Mutations in a minibinder against a glutaredoxin domain-containing protein from Caudoviricetes

The site on this target, a glutaredoxin domain-containing protein from Caudoviricetes, posed a problem of mixed chemistry. Its mostly helical surface placed lysine, arginine and polar side chains, which are costly to strip of water, beside aliphatic and aromatic ones, which tend to favor burial. All structures and effects on binding described here were computed, not measured.

Target sequence: MVKVYSKYNCKNCKQVKRLLKFSEIDYVEINVEDNEEAFKYVKEELGFSNLPVIVAQDVEPFEFNSIKVNEFVKSHAHG

Starting binder sequence: QSSRERFERLRRLFERAERAVDRAGASQDEADDVFQDLGFEVMRAPLSLREKAELFDFMGRRIARRYASPREFAEDMFPFLVLAAQVERELAAQ

Folding the sequences together gives this model.
């Protein structure tokens, strides 16, 4: 179960989603502008301010970092 | 249509896209979206890994010139670079 926390008009959110889709990594998108509980979770509990934030089993949650995105995709890609 | 014809068609498509974004006065973000789309088109195309690597190298050199630094290019076009790296890894594994 991979969760991608996003917002509207977010270039990095768009690009991460495109990369995950191409890599056949299933994910659920949670737009923090549409979900107050999600916004508080990312900001207050995780302490992150840079979207997108990826939350998945067996990895630590991380805020946007292109190196971490690349490593995540590499380790989770199906083919 | 042969694999080489598909390769040349994609190369020309990229060159047309370069001119189109410049003529339209596209923002950097708008141009990046166009070039990212072409990167995914290359990955989906029925081309050899070597041909895909060639196209990514060609496109990457030209897109990079639009940025003040390699760091800015890498940050703004990271999906493109991820795809290029994947092609290079797969090619090396053959």
């Amino acid at each position: 179960m991979v969760k991608v926390y996003s917002k509207y008009n977010c270039k990095n959110c768009k690009q991460v989603k495109r990369l995950l889709k191409f890599s056949e990594i299933d994910y659920v998108e949670i737009n923090v502008e549409d979900n107050e509980e999600a916004f508080k979770y990312v900001k207050e509990e995780l302490g992150f301010s840079n979207l997108p934030v990826i939350v998945a089993q067996d990895v630590e949650p991380f805020e946007f970092n292109s190196i971490k995105v690349n490593e995540f995709v590499k380790s989770h890609a199906h083919g | 249509q042969s694999s080489r014809e598909r390769f040349e068609r994609l190369r020309r498509l990229f060159e047309r896209a370069e001119r189109a974004v410049d003529r339209a006065g596209a923002s950097q973000d708008e141009a990046d979206d166009v070039f990212q789309d072409l990167g995914f088109e290359v990955m989906r195309a029925p081309l050899s890994l070597r041909e895909k690597a060639e196209l990514f190298d060609f496109m990457g050199r030209r897109i990079a010139r639009r940025y003040a630094s390699p760091r800015e290019f890498a940050e703004d076009m990271f999906p493109f670079l991820v795809l290029a790296a994947q092609v290079e890894r797969e090619l090396a594994a053959q």

The starting binder met the target through helices 2 and 5. On helix 2, D29, D32, D33 and D37 formed salt bridges with a basic patch made of target K11, K14 and R18, while F40, M43 and R44 gathered around target F22. Helix 5 supplied mainly nonpolar contacts through F78, P79, V82 and L83. Each mutant was made from, and compared with, the best design up to that point, called the template.

The mutation F78→D made predicted binding much weaker. On helix 5, the phenylalanine had rested against target Q15, V16, F64 and S66, whereas the mutant could not be placed reliably on the target. Aspartate probably removed useful nonpolar surface and brought a charge into a partly hydrophobic patch.

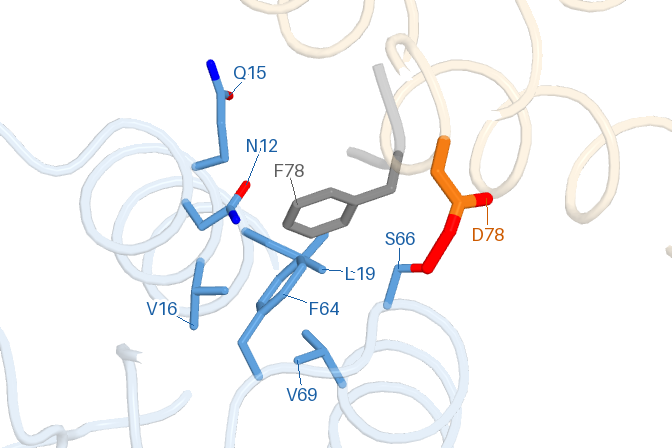
Binder F78→D near target Q15, V16, F64 and S66, with the old side chain in gray, the new one in orange and target residues in blue. In every panel, a dashed line is a polar contact in that particular model; only those that persist from model to model count as bonds in the text.

With R89→E, also on helix 5, predicted binding was essentially unchanged. The arginine had lain against target K74, and the glutamate formed a salt bridge with that lysine. The new attraction may have been offset by lost packing or by competition from water. The starting design remained the template.

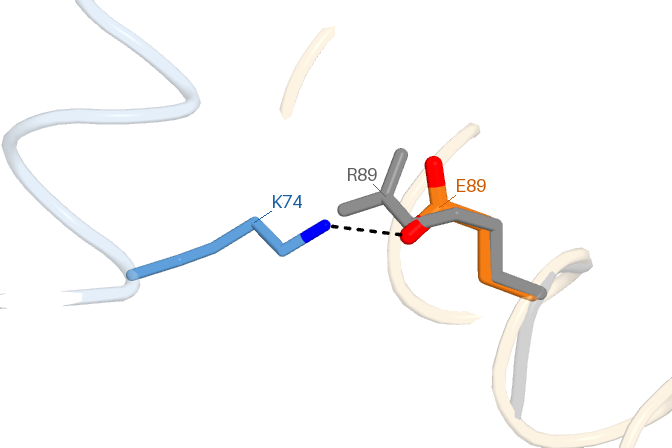
Binder R89→E beside target K74, with the old binder superimposed on the new pose.

The Q86→M mutant scored above the template. The glutamine on helix 5 had made no persistent contact, while methionine lightly brushed target F22, S23 and V73. A flexible, nonpolar side chain plausibly extended the hydrophobic interface at its edge. This mutant became the template.

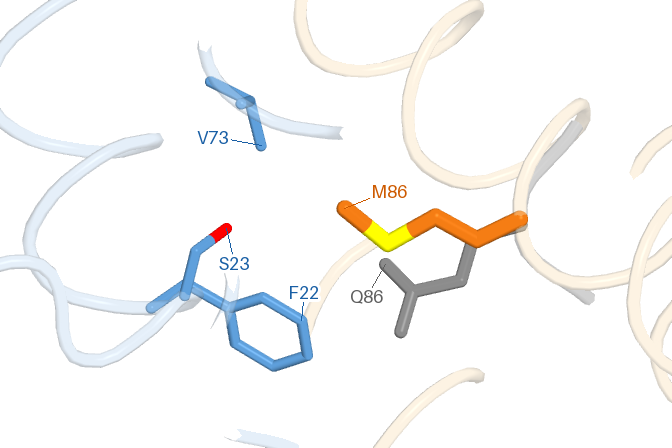
Binder Q86→M with target F22, S23 and V73.

Predicted affinity was far lower after R6→A. This helix 1 arginine had no lasting contact with the target, yet the mutant lacked a well-defined binding mode. The contacts did not explain the result, although an effect on the binder's own fold was possible. R6 was retained.

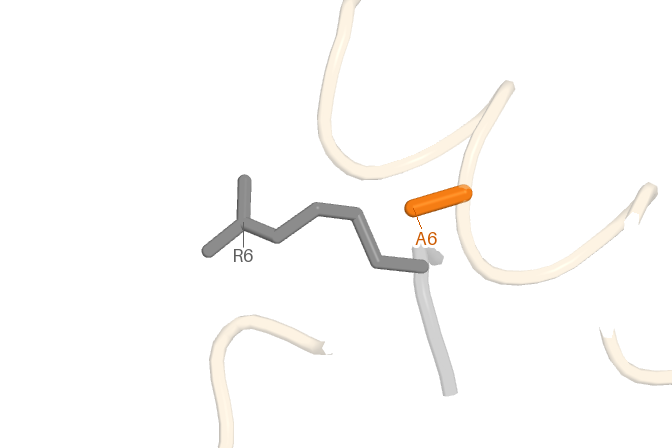
Binder R6→A, overlaid on the template's pose, with no target residue near enough to be drawn.

Together, L13→A, F78→V and P79→A greatly improved predicted binding. Position 13, on helix 1, did not engage the target before or after. On helix 5, V78 kept the contacts that F78 had made in the template with target F64, S66 and V69, but gave up those with Q15 and V16. A79 still met target Q15 and also reached L19. Elsewhere, binder F40 and L83 gained contact with target L19, and binder V82 with target V73. Smaller side chains may have let the helices settle closer, and replacing proline may have relaxed the backbone, but no single mutation could be credited. All three were carried forward.

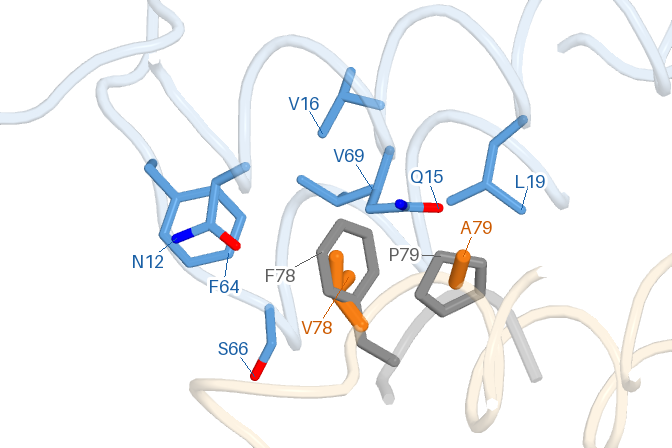
Binder F78→V and P79→A among target Q15, V16, L19, F64, S66 and V69.

A mutant combining D37→P, D76→E and R89→L scored far below the new template. D37 on helix 2 had paired with target R18, D76 on helix 4 had held target K11 through a salt bridge and a backbone hydrogen bond, and R89 had leaned on target K74. No dependable complex emerged for the mutant. Proline was a plausible cause, since it removes the charge and disrupts helical hydrogen bonding, but its effect was not separated from the others.

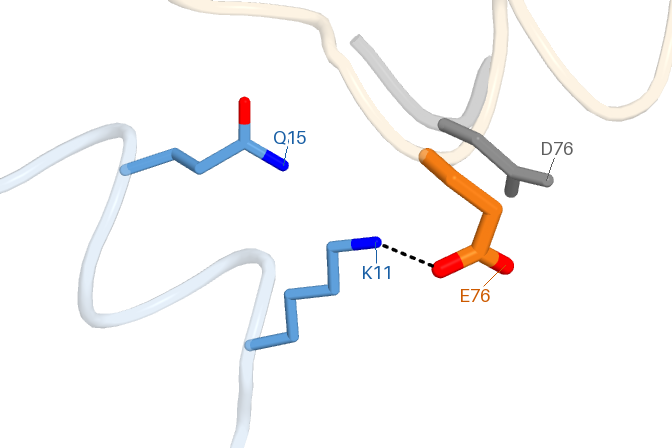
Binder D76→E next to target K11 and Q15.

Introducing D32→Y, F40→Q and A74→T sharply reduced predicted binding. In the template, D32 formed a salt bridge with target K11, F40 sat against target R18, L19 and F22, and A74 on helix 4 grazed target S66. The mutant's position on the target was uncertain. Losing a charge pair and an aromatic contact at once could account for this, though the share of each mutation was unknown.

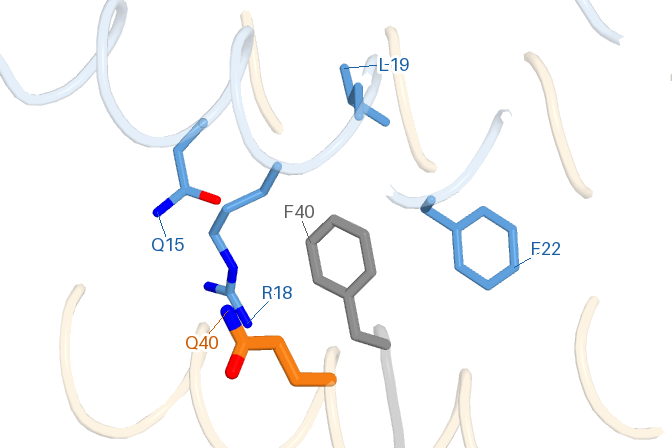
Binder F40→Q, overlaid on the template's pose, with target Q15, R18, L19 and F22.

For D29→I, on helix 2, predicted affinity was higher. The aspartate had lain against target K11 and formed a salt bridge with it, whereas isoleucine made only glancing contact, so the contacts alone did not explain the gain. Because binder D32 and D76 already paired with that lysine, another carboxylate may have been dispensable, and isoleucine may have suited the helix better. The template now included I29.

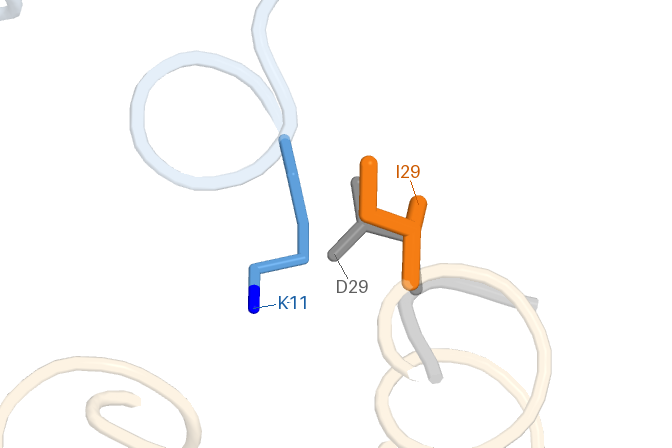
Binder D29→I beside target K11.

Predicted binding was weaker with F40→Y. Tyrosine preserved the ring's contacts with target R18 and F22, but exchanged packing against target L19 for a hydrogen bond to its backbone. Hydrogen bonds to target Q15 moved from binder D33 to Q36, D76 and V78, while binder A79 and L83 lost their packing against target Q15 and L19, respectively. The added hydroxyl appeared to disturb a close nonpolar fit, for which the new hydrogen bonds did not compensate.

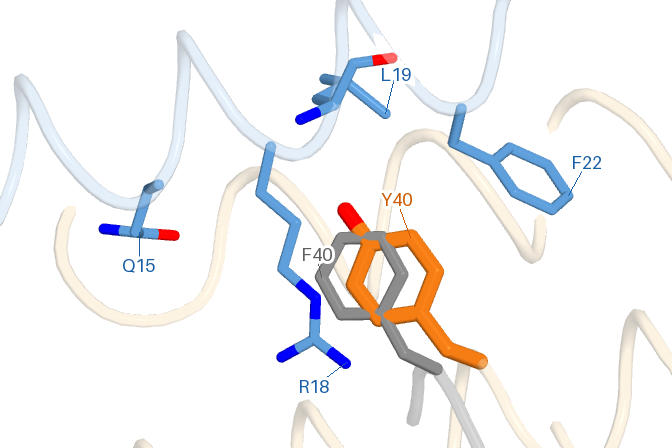
Binder F40→Y with target Q15, R18, L19 and F22.

The E75→V mutant scored about level with the template. On helix 4, the glutamate had only skimmed target N12, F64 and S66, and the valine made a backbone hydrogen bond to target N12. Neither side chain seemed to contribute much at this peripheral position, and E75 was kept.

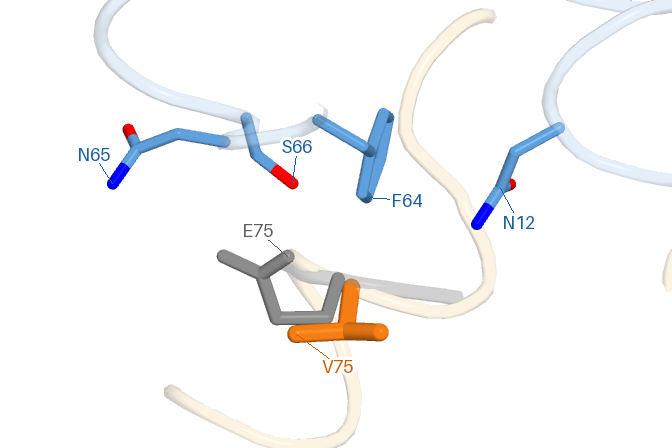
Binder E75→V near target N12, F64, N65 and S66.

The mutation D32→N lowered predicted affinity greatly. Aspartate had both packed against target K11 and formed a salt bridge with it, while asparagine made only marginal contact with target K11 and Q15. Hydrogen bonds to target Q15 again shifted from binder D33 to Q36, D76 and V78. Since the two side chains are nearly the same size, the result pointed to the negative charge as the important feature at position 32.

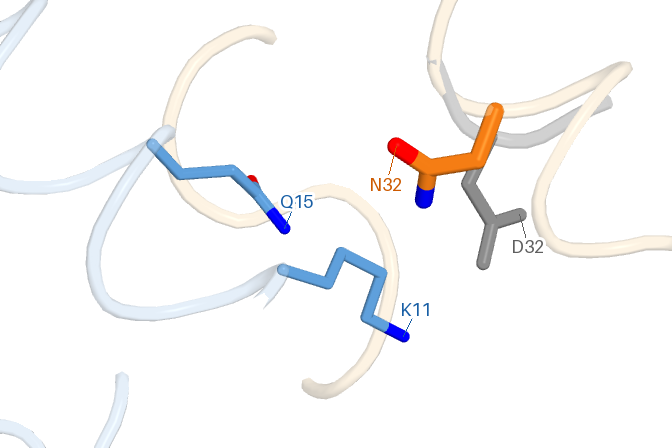
Binder D32→N next to target K11 and Q15.

When I29→S, E75→D and L83→A were made together, predicted binding was much weaker. I29 and E75 had touched the target only lightly, but L83 on helix 5 had nestled against target L19 and F22. The mutant adopted no clear bound arrangement. Shortening the leucine could have left a gap in the hydrophobic contact, although the other two mutations may also have contributed.

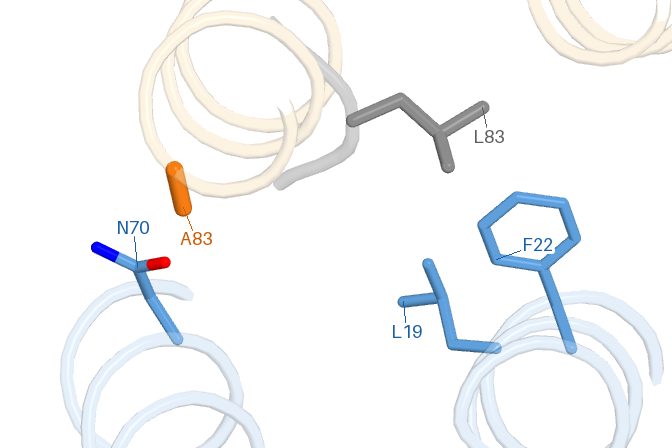
Binder L83→A, overlaid on the template's pose, with target L19 and F22.

The F40→L mutant scored far below the template. Where phenylalanine had spanned target R18, L19 and F22, leucine yielded no trustworthy complex. Hydrophobicity alone therefore seemed insufficient here. A flat aromatic ring probably fitted against the target's arginine and phenylalanine in a way that a smaller, branched side chain could not.

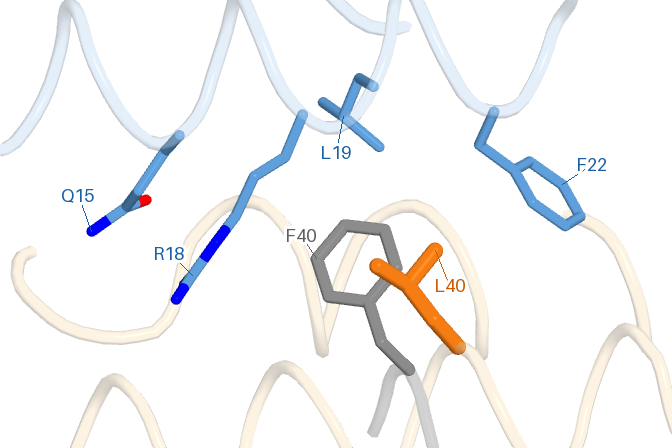
Binder F40→L among target Q15, R18, L19 and F22.

Predicted binding was strongly reduced by the combination of D76→N, V78→F and A85→R. N76 replaced the salt bridge to target K11 with a hydrogen bond and added a backbone hydrogen bond to target Q15. F78 reached target N12, Q15 and V16 in addition to the valine's partners, and position 85 on helix 5 stayed in faint contact with target N70. Meanwhile, binder D33 lost its hydrogen bond to target Q15, and binder V82 parted from target V73. The lost charge, a bulky ring propping helix 5 away, or both could have been responsible, and a role for R85 was not excluded.

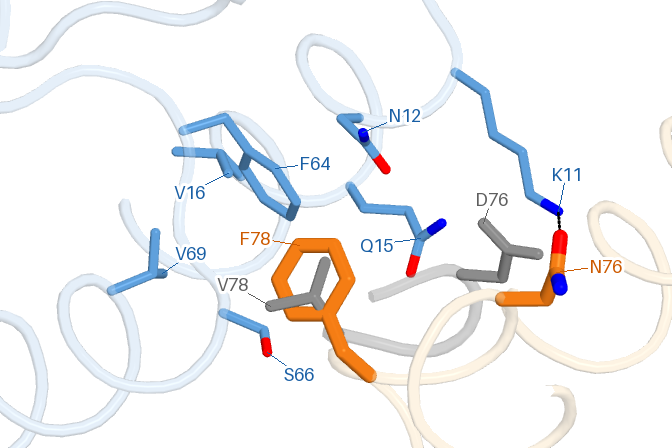
Binder V78→F and D76→N with target K11, N12, Q15, V16, F64, S66 and V69.

With L83→R, predicted affinity was much lower. The leucine had covered target L19 and F22, and no reliable placement was found for the arginine mutant. A long, charged side chain was probably a poor match for this nonpolar surface, where it would have to shed water with little in return.

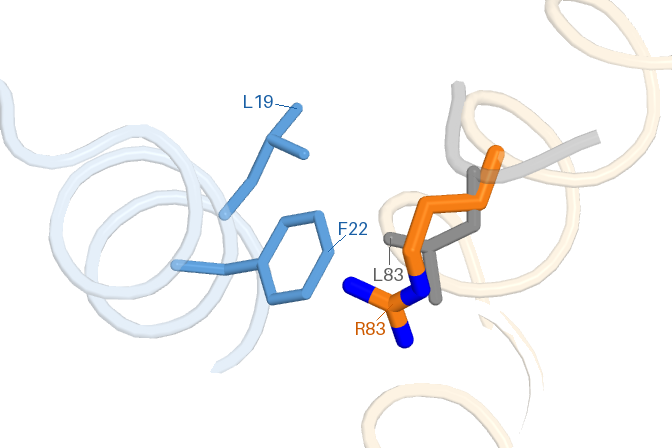
Binder L83→R beside target L19 and F22.

The mutation A79→L left predicted binding far weaker. Leucine retained the alanine's contacts with target Q15 and L19 and added target V16. However, binder V78, V82 and L83 lost contact with target V69, V73 and L19, respectively. The larger residue seemed to act as a wedge, gaining a local contact at the expense of packing along helix 5.

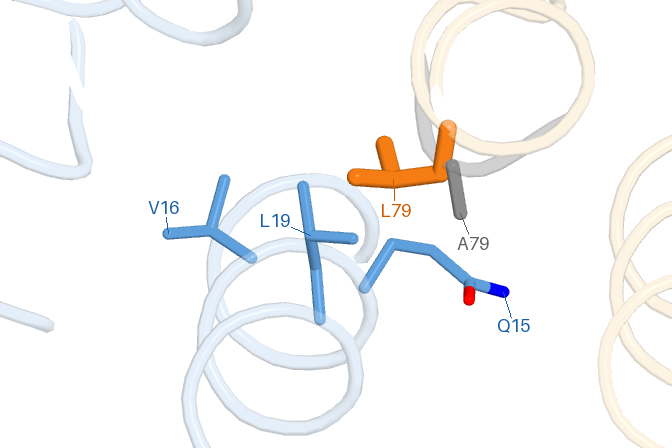
Binder A79→L near target Q15, V16 and L19.

A large reduction in predicted binding followed F40→R. Arginine still met target F22 but lay against target E24 instead of R18 and L19, and the binder shifted on the target. Binder D32 lost its salt bridge to target K11, and binder D33 lost its links to target K14 and Q15. The positive charge may have been disfavored beside target R18, with consequences that spread along helix 2.

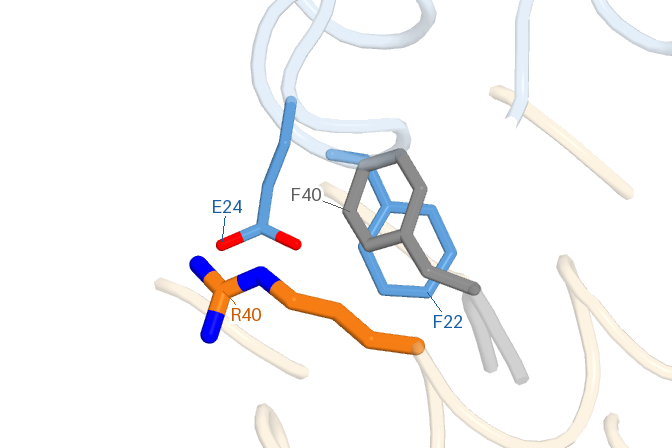
Binder F40→R with target F22 and E24, the old binder superimposed on the new pose.

The I29→Q mutant scored below the template. Glutamine made fuller contact with target K11 than isoleucine had, so the contacts offered no simple explanation. As with the original aspartate, a polar residue that engaged the lysine more closely fared less well than the nonpolar one.

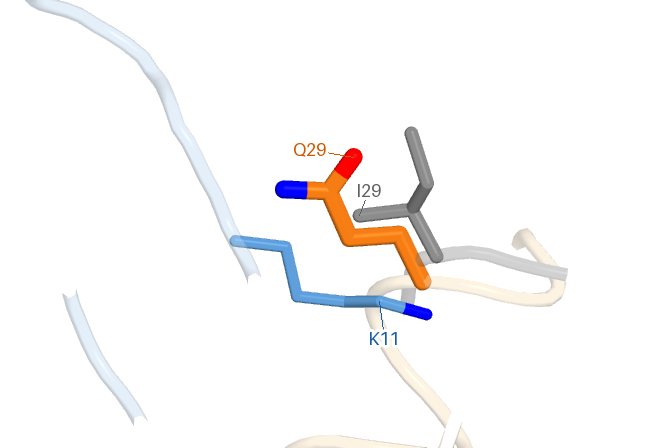
Binder I29→Q next to target K11.

The best design overall carried L13→A, D29→I, F78→V, P79→A and Q86→M. Its predicted binding was much stronger than that of the starting design, and its interface was modelled with confidence.

Final binder sequence: QSSRERFERLRRAFERAERAVDRAGASQIEADDVFQDLGFEVMRAPLSLREKAELFDFMGRRIARRYASPREFAEDMVAFLVLAAMVERELAAQ

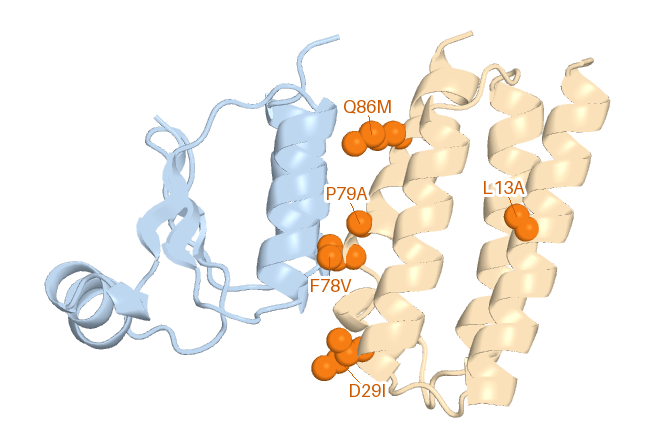
The whole final complex, with the target in pale blue, the binder in pale orange and the side chains that differ from the start as orange spheres.

The predictions favored a closely fitted hydrophobic center flanked by acidic residues. At the center, target L19 and F22 were best served by phenylalanine at binder position 40 and leucine at 83, with M43 and the introduced M86 adding cover over target F22. Along helix 5, compact nonpolar residues were preferred: V78 against target F64, S66 and V69, and A79 against target Q15 and L19, although their benefit was seen only jointly and alongside L13→A. Binder V82, which was never varied, continued this surface to target V73. On the basic flank, binder D32 and D76 paired with target K11, D33 with target K14, and D37 with target R18, the evidence for a required charge being clearest at position 32. Isoleucine was the best residue tried at binder position 29, while positions 75 and 89 each tolerated a very different side chain.

The predictions disfavored aspartate at binder position 78, arginine at 83, extra bulk at 79, loss of the charge at 32 and every replacement tried for F40, even tyrosine. They also argued against assuming that a residue away from the interface, such as binder R6, was free to change. An added hydrogen bond, salt bridge or local contact did not by itself improve predicted binding, and mutants that gained one while losing packing elsewhere scored below the template.